Antibody variants against bacterial OsmC

The target is the bacterial osmotically inducible protein OsmC: MGVKISCDYLGDLRVRATHGPSGVELITDAPVDNQGKGESFSPTDLAATALASCILTILGIQARGLGLDFRGMRIEVEKHMTAQPPRRIAKLDVAIRMPAGIPEDLRPRLMRAAEACPVKQSLHPDTEIALVWEWR

The starting binder is an antibody Fv with heavy and light variable domains: VH: QVQLVQSGAEVKKPGASVKVSCKAFGYTFTDYLIHWVRQAPGQGLEWVGWIYPSDGITNYAQKFQGRVTMTRDTSISTAYMELSRLRSDDTAVYYCAREIMSDIALDIWGQGTMVTVSS VL: DIQMTQSPSSVSASVGDRVTIACRASESVLDILNWYQQRPGKAPQLLIYAANKLYSGVPSRFSGSGSGTDFTLTINSLQPEDFATYYCQQDFVSPTTFGGGTKLEIK

Computed backbone of the complex, before any changes:
């Protein structure tokens, strides 16, 4: 069973997406360097956001199973587009900040789980994804 | 060579306790989780819990909460599983297994310890 | 808890046959799915981890595939030593859980 998402073009390079099951909406805008006004996430910004939120979700699942509390973990992602055609995401620089109190020897398990992220697996194989972990 | 060697078979009466040992050879004991998995005769594999030997943190299957205690002695590279208030349906082979955490897989298993609970 | 369902529960096959064993998770386990071989009277041994990666020393006739909820173990050109019971295991969500096993018998 798939998840239905509807998208409506609103004019001026804006799109409203509706998540069918929940009714939740979001608005996209084209980036300034591609004829937009930059007043919301662009479509490729959403791809970058999807990676970050996927990684955080997986880490949250691991925290539940390990009986740990990862509240306060944070990701910052920087999106870089190709300099040459075709236009696509060339690189995503991902900084993952973990809270204090995580036993050091569990780090490989957490990193392994994050690598299995379905969004990461779905991105173009030539997109460079750099995960940098900050452990407290 | 890397291996886990377990204590010998045990026969117990209902209501007693059993303590099974699992000694590690050929690797740094404190670097890997030790899982305990049991198998009743003719049945499949059932997870009991794990212990992290470095600091003694444990995680138990809910079915065994309150009856199982996992400990370790890092000076002799040995993990222990103690199961109390034994019942006949605790009759099983009890395995210890090492988790290689970068792959999240149980790569080395002990030979198993048969625990028989009968009156 | 994530339930792991294996099928078939048993299979009879001849040396040289190709055998396929299925494992289905009740919820996505990503690719964090392992396969173990257990010969009669022996401890389980790791065959496949990360759904499709061969553990060191495992013959290349074994292969794994799948992700998410549906996984397959394949044995190409079955050998006499492959007579065993096979288990899948997810270790993505605690508690880790095993499939019910598939007993492979030689015809």
């Amino acid at each position: 069973m798939g998840v239905k998402i509807s998208c409506d073009y609103l004019g001026d390079l804006r799109v409203r997406a509706t998540h069918g099951p929940s009714g939740v909406e979001l608005i996209t805008d084209a980036p300034v360097d591609n004829q937009g006004k930059g007043e919301s996430f662009s479509p490729t910004d959403l791809a970058a956001t999807a990676l970050a939120s996927c990684i955080l979700t997986i880490l949250g699942i691991q925290a539940r199973g390990l009986g740990l509390d990862f509240r306060g973990m944070r990701i910052e992602v920087e999106k870089h587009m190709t300099a040459q055609p075709p236009r696509r995401i060339a690189k995503l620089d991902v900084a993952i900040r973990m809270p204090a109190g995580i036993p050091e020897d569990l780090r490989p398990r957490l990193m392994r789980a994050a690598e299995a992220c379905p969004v990461k697996q779905s991105l173009h194989p030539d997109t460079e994804i750099a995960l940098v972990w900050e452990w407290r | 060579q890397v291996q886990l060697v377990q204590s010998g078979a045990e026969v117990k009466k209902p209501g007693a306790s059993v303590k099974v040992s699992c000694k590690a050879f050929g690797y740094t004991f404190t670097d890997y989780l030790i899982h305990w998995v049991r198998q009743a005769p003719g049945q499949g594999l059932e997870w009991v819990g794990w212990i992290y030997p470095s600091d003694g943190i444990t995680n138990y299957a809910q079915k065994f909460q309150g009856r199982v205690t996992m400990t370790r002695d890092t000076s002799i590279s040995t993990a222990y599983m103690e199961l109390s208030r034994l019942r006949s349906d605790d009759t099983a082979v009890y395995y210890c297994a090492r988790e290689i955490m970068s792959d999240i897989a149980l790569d080395i298993w002990g030979q198993g310890t048969m625990v028989t609970v009968s009156s | 808890d994530i339930q792991m369902t294996q099928s078939p529960s048993s299979v009879s096959a001849s040396v040289g046959d190709r055998v396929t064993i299925a494992c289905r998770a009740s919820e996505s386990v990503l690719d964090i799915l392992n396969w173990y071989q257990q010969r009669p009277g022996k401890a389980p041994q790791l065959l496949i981890y990360a759904a499709n990666k061969l553990y060191s020393g495992v013959p290349s006739r074994f292969s794994g595939s799948g992700s998410g909820t549906d996984f397959t173990l394949t044995i190409n050109s079955l050998q006499p030593e492959d007579f065993a019971t096979y288990y899948c295991q997810q270790d993505f969500v605690s508690p880790t859980t095993f499939g019910g096993g598939t007993k492979l018998e030689i015809k």

The site is mostly helical. One stretch of the target, from Ile58 to Leu68, offers hydrophobic side chains and exposed backbone. Another, from Pro103 to Pro118, mixes nonpolar residues with the charges of Asp105, Arg109 and Arg112. Antibody residues are marked heavy or light, and numbering runs sequentially along each chain, without a standard antibody scheme.

All structures and binding outcomes here are computed, not measured. Each design adds one mutation to the best so far, which we call the working design.

Light Phe92, in CDR-L3, rests against target Ile61 and hydrogen bonds through its backbone to Gln62. Does light Phe92 to Val give the target a stronger partner? No, a far weaker one is predicted. The variant cannot be placed reliably, so we can only infer that valine is too short to cover the surface the ring covers.

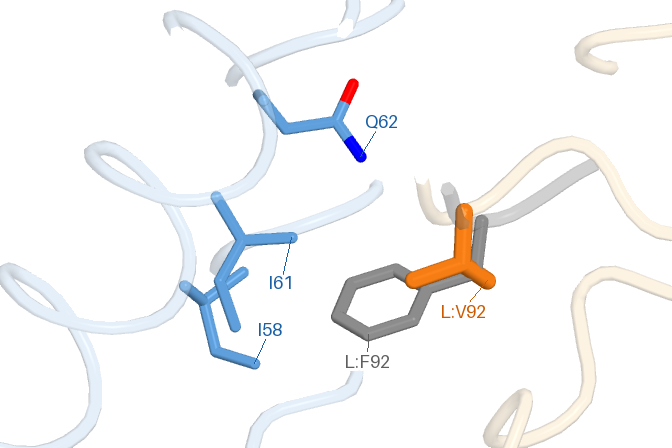
Light Phe92 to Val, with the old side chain gray, the new one orange, and target Ile58, Ile61 and Gln62 blue. In every panel, a dashed line is a polar contact in that particular model; the discussion ignores those that don't recur across predictions.

Heavy Ser54, in CDR-H2, just grazes target Asp105. If heavy Ser54 to Tyr were the only difference, would binding remain the same? No, predicted binding falls sharply. No dependable structure emerges, but a position that makes little contact may still lack room for an aromatic ring.

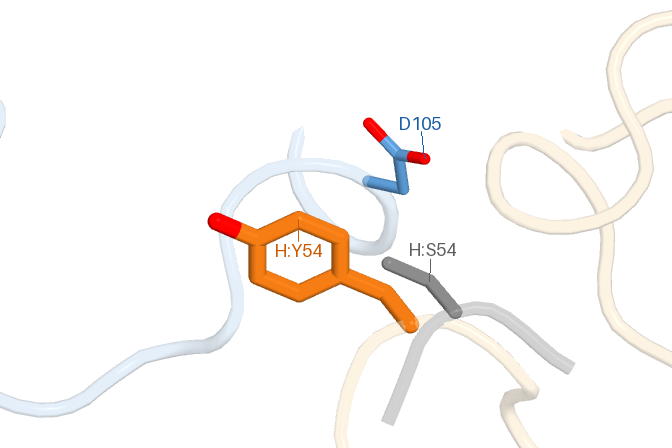
Heavy Ser54 to Tyr beside target Asp105.

Light Leu30, in CDR-L1, lies on a nonpolar patch formed by target Ile58, Ala116 and Pro118. Should we consider light Leu30 to Phe a downgrade from the working design? Yes, a large predicted downgrade. The binding arrangement becomes uncertain. Both side chains are hydrophobic, so size or shape is the likelier problem.

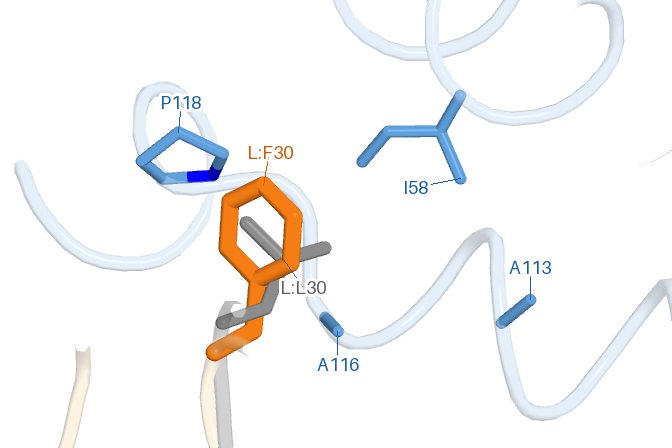
Light Leu30 to Phe with target Ile58, Ala113, Ala116 and Pro118.

Heavy Glu99, in CDR-H3, forms a salt bridge with target Arg109. Is heavy Glu99 to Asp likely to make the antibody stickier? No, it is predicted to be less sticky. There is no trustworthy model of its contacts. Aspartate keeps the charge but is one carbon shorter, and may struggle to reach the arginine.

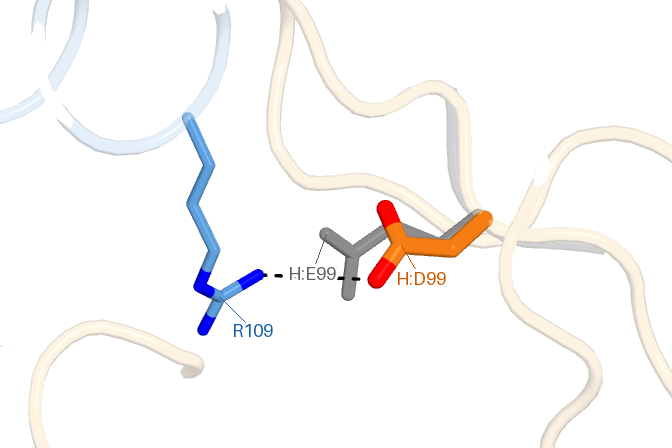
Heavy Glu99 to Asp beside target Arg109.

Heavy Met101, also in CDR-H3, presses against target Asp105, Leu106 and Arg109. Where does heavy Met101 to Gly land relative to the working design? Above it in predicted binding, so the mutation is carried forward. Glycine only brushes target Pro108, Arg109 and Arg112. The backbone of light Phe92 gains a hydrogen bond to target Arg109, while heavy Tyr52 loses one to target Asp105. Removing the side chain may let the loop settle more comfortably against the helix.

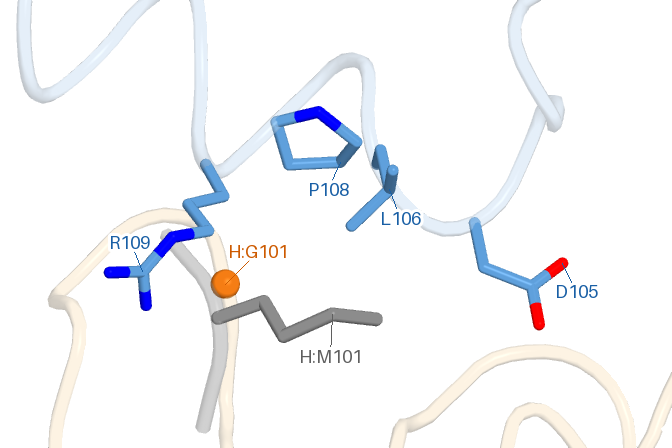
Heavy Met101 to Gly with target Asp105, Leu106, Pro108 and Arg109.

Heavy Ile57, in CDR-H2, makes only glancing contact with target Pro103. Can you tell whether heavy Ile57 to Arg gives the target a stronger partner? Yes, the predicted partner is stronger, and it becomes the working design. Arginine skims target Leu66, Leu68, Pro103 and Leu106. Heavy Asp31 now lies against target Asp105, and heavy Tyr52 regains its hydrogen bond there. Hydrogen bonds are lost from light Phe92 to target Arg109 and from light Ser94 to the backbone of target Gly65. The longer side chain may help by spanning both stretches of the site, though these shifts leave the cause unclear.

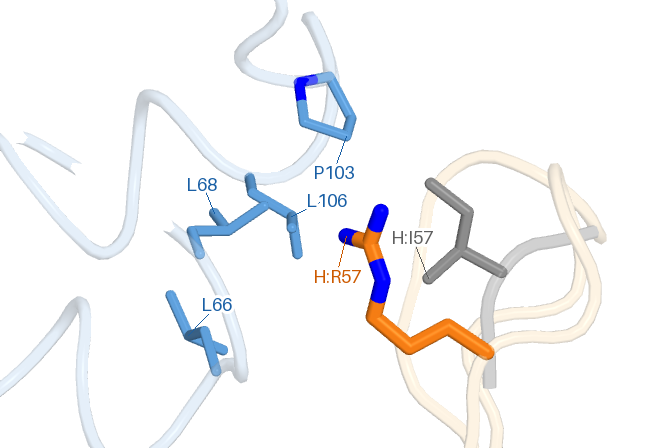
Heavy Ile57 to Arg with target Leu66, Leu68, Pro103 and Leu106.

Heavy Ile104, in CDR-H3, nestles against target Arg109, Arg112 and Ala113. With heavy Ile104 to Glu as the only change, would binding hold steady? No, it is predicted to drop steeply, and no convincing complex results. An acid near two arginines sounds attractive, but arginine also has a nonpolar stem, and a close hydrophobic fit probably matters more here than another charge.

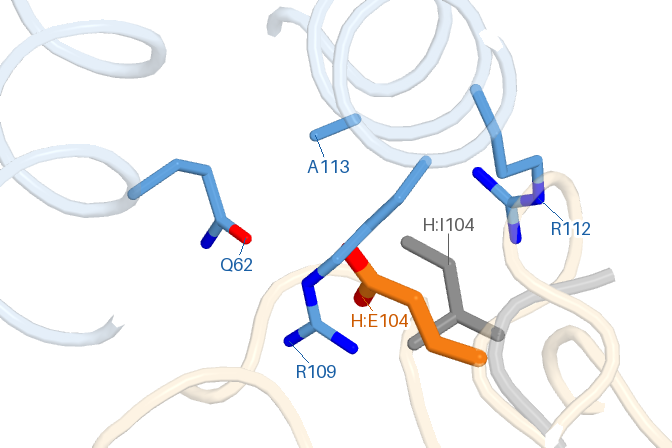
Heavy Ile104 to Glu, laid onto the earlier design's pose, with target Gln62, Arg109, Arg112 and Ala113.

Light Leu30 still sits on target Ile58, Ala116 and Pro118. Does light Leu30 to Phe count as a downgrade now that the working design carries heavy Gly101 and Arg57? Yes, it is a predicted downgrade. The ring touches the same patch, and light Phe92 adds packing with target Gln62 and a backbone hydrogen bond to Arg109. However, heavy Asp31, Leu33 and Gly101 lose contacts with target Asp105, Leu106 and Arg109, respectively. The extra bulk may tilt the antibody at the heavy chain's expense.

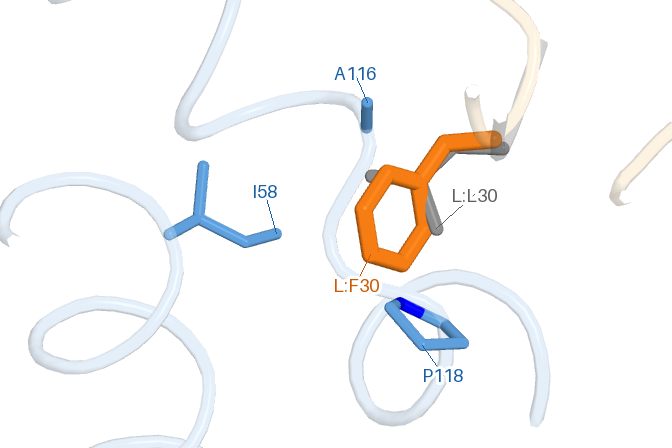
Light Leu30 to Phe with target Ile58, Ala116 and Pro118.

Heavy Gly101 shares a backbone-to-backbone hydrogen bond with target Arg109 in the working design. Is heavy Gly101 to Ile likely to make the antibody stickier? No, less sticky, according to the prediction. Isoleucine meets target Leu106 and Arg109, but the hydrogen bond goes. So does the packing of heavy Asp31, Leu33 and Ile104 against target Asp105, Leu106 and Ala113, respectively. A side chain here seems to act as a wedge.

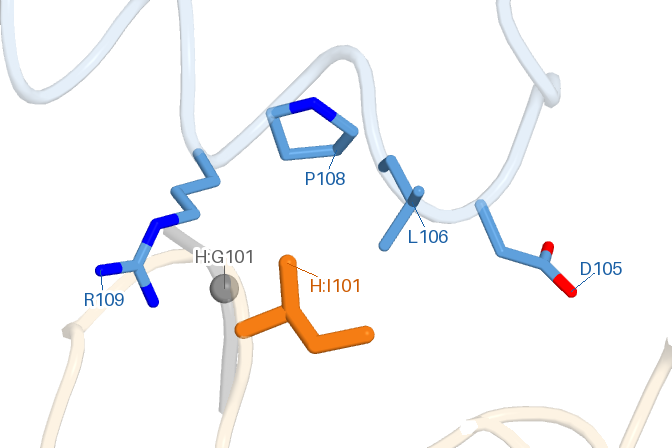
Heavy Gly101 to Ile with target Asp105, Leu106, Pro108 and Arg109.

Light Phe92 now covers target Ile58 as well as Ile61, with its backbone still bonded to Gln62. Where does light Phe92 to Asn land? Below the working design in predicted binding. The bond to target Gln62 survives, but packing against both isoleucines disappears, and heavy Gly101 loses its hydrogen bond to target Arg109. Together with the valine result, this suggests that the patch needs a large nonpolar partner.

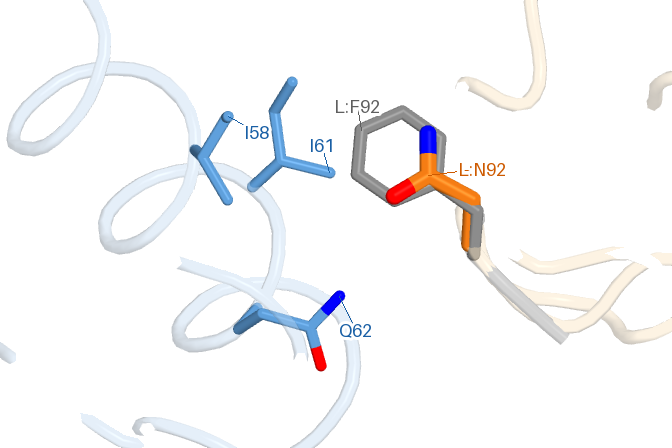
Light Phe92 to Asn with target Ile58, Ile61 and Gln62.

Return to heavy Ile104 and its seat on target Arg109, Arg112 and Ala113. Would you expect heavy Ile104 to Leu to make a stronger partner? The prediction is a far weaker one. Leucine touches the same residues, although the bond between heavy Gly101 and target Arg109 is lost. These contacts hardly explain so large a fall. Isoleucine branches closer to the backbone than leucine or glutamate does, and that shape may support the loop.

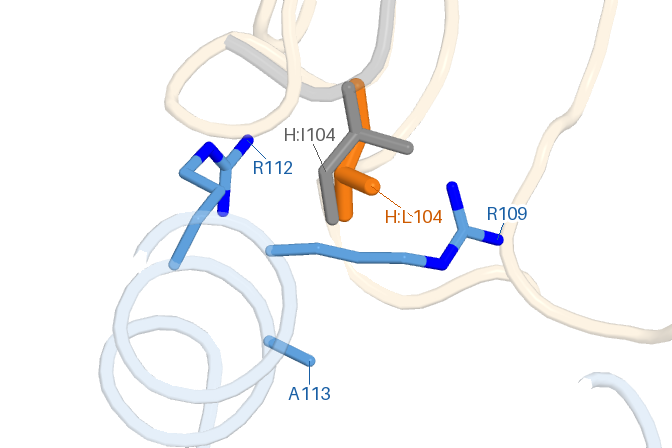
Heavy Ile104 to Leu with target Arg109, Arg112 and Ala113.

Light Ile32, in CDR-L1, fits against target Ala113 and Ala116. If light Ile32 to Phe were the only difference, would binding stay the same? No, computed binding decreases greatly. The antibody has no well-defined placement. Alanines allow a close approach to a helix, and a rigid ring may be too large for that space.

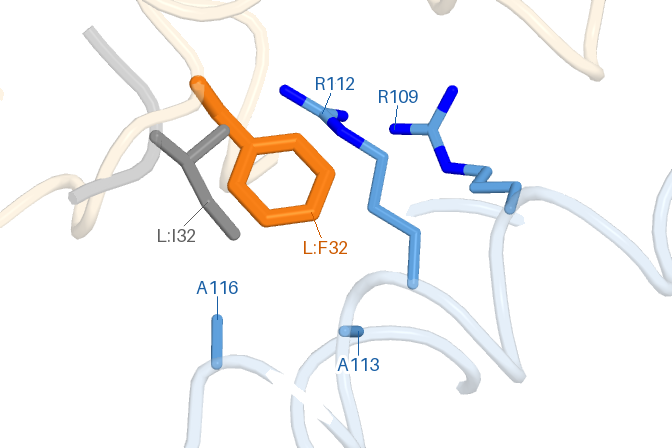
Light Ile32 to Phe with target Arg109, Arg112, Ala113 and Ala116.

Heavy Ser102, in CDR-H3, lies just within reach of target Pro108, Arg109 and Arg112. Should heavy Ser102 to Ala be considered a downgrade? No, it is essentially a lateral move in predicted binding, and the working design keeps serine. Alanine makes the same faint contacts, which suggests that the hydroxyl contributes little.

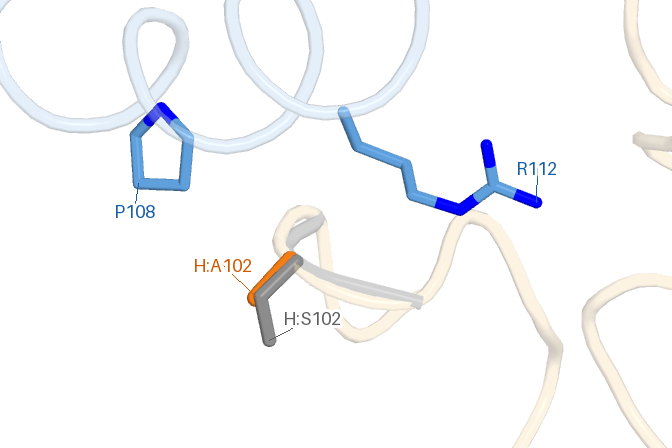
Heavy Ser102 to Ala with target Pro108 and Arg112.

Heavy Asp31, in CDR-H1, lies against target Asp105, which carries the same charge. Is heavy Asp31 to Ser likely to make the antibody stickier? Yes, it is predicted to be stickier, and the mutation joins the working design. Serine keeps the contact and adds a hydrogen bond to target Asp105, while heavy Gly101 loses its backbone bond to target Arg109. Exchanging charge repulsion for a hydrogen bond probably outweighs that loss.

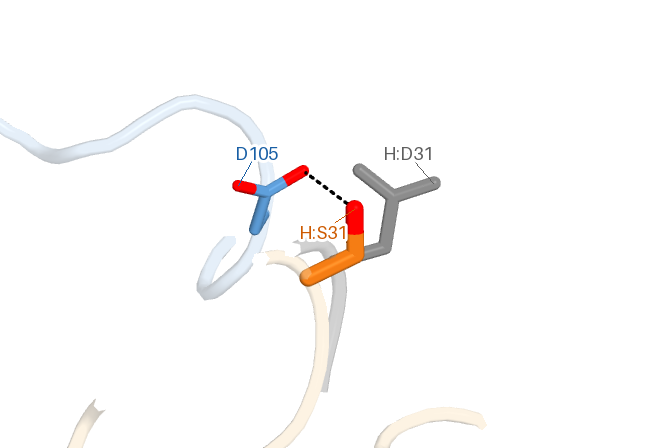
Heavy Asp31 to Ser beside target Asp105.

The light chain has its own Asp31, in CDR-L1, which forms a salt bridge with target Arg112. Where does light Asp31 to Glu land relative to the working design? The prediction puts it below. Glutamate leans on target Ala116, and the salt bridge is gone. The added carbon apparently carries the charge out of position.

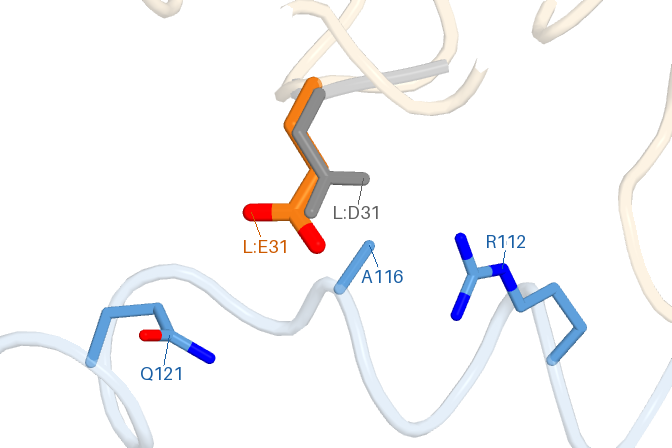
Light Asp31 to Glu with target Arg112, Ala116 and Gln121.

Heavy Gly101 now has only faint contact with target Pro108, Arg109 and Arg112. Does heavy Gly101 to Asp give the target a stronger partner? No, a weaker one is predicted. Aspartate sits against target Pro108 and Arg109 without forming a salt bridge, and heavy Tyr52 loses its hydrogen bond to target Asp105. As with methionine and isoleucine, taking up space here seems to cost more than the added contact returns.

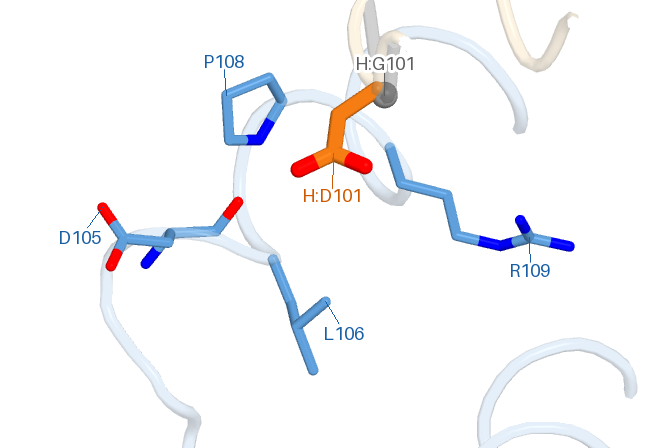
Heavy Gly101 to Asp with target Asp105, Leu106, Pro108 and Arg109.

The best design of the series combines heavy Met101 to Gly, heavy Ile57 to Arg and heavy Asp31 to Ser: VH: QVQLVQSGAEVKKPGASVKVSCKAFGYTFTSYLIHWVRQAPGQGLEWVGWIYPSDGRTNYAQKFQGRVTMTRDTSISTAYMELSRLRSDDTAVYYCAREIGSDIALDIWGQGTMVTVSS VL: DIQMTQSPSSVSASVGDRVTIACRASESVLDILNWYQQRPGKAPQLLIYAANKLYSGVPSRFSGSGSGTDFTLTINSLQPEDFATYYCQQDFVSPTTFGGGTKLEIK

Its predicted binding is far better than that of the starting design, and its interface is modelled with moderate confidence.

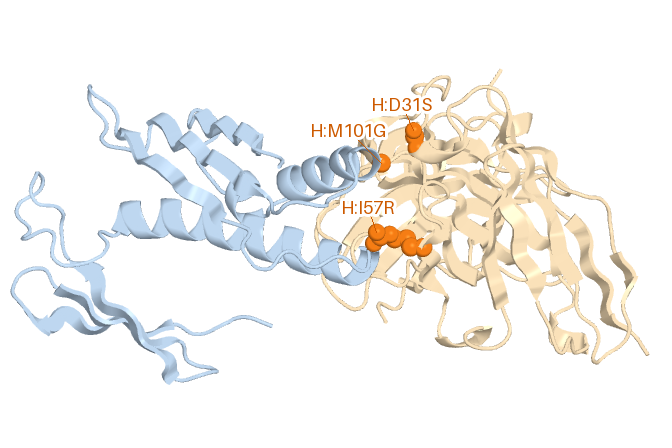
The whole final complex, with the target pale blue, the antibody pale orange, and side chains that differ from the start as orange spheres.

What, then, does this target want from a binder? The predictions favor hydrophobic side chains of particular shapes: light Phe92 over target Ile58 and Ile61, light Leu30 on target Ile58, Ala116 and Pro118, light Ile32 against target Ala113 and Ala116, and heavy Ile104 along target Arg109, Arg112 and Ala113. They also favor acids of matching length opposite the arginines, with heavy Glu99 at target Arg109 and light Asp31 at target Arg112.

Near target Asp105, the favored partners are neutral hydrogen bond donors, heavy Ser31 and Tyr52. The long heavy Arg57 is preferred to isoleucine and, in the final model, hydrogen bonds to the backbone of target Leu66. That model also has light Asp91 in a salt bridge with target Arg109, heavy Trp50 against target Leu66, and heavy Asn59 bonded to the backbone of target Gly65, although these positions, like heavy Tyr52, go untested.

The predictions favor glycine at heavy 101 and accept either serine or alanine at heavy 102. They argue against aromatic rings at light 30, light 32 and heavy 54, smaller residues at light 92, and acids at heavy 31, 101 and 104. Even a swap that looks conservative, isoleucine to leucine or one acid to the other, can weaken predicted binding on this surface.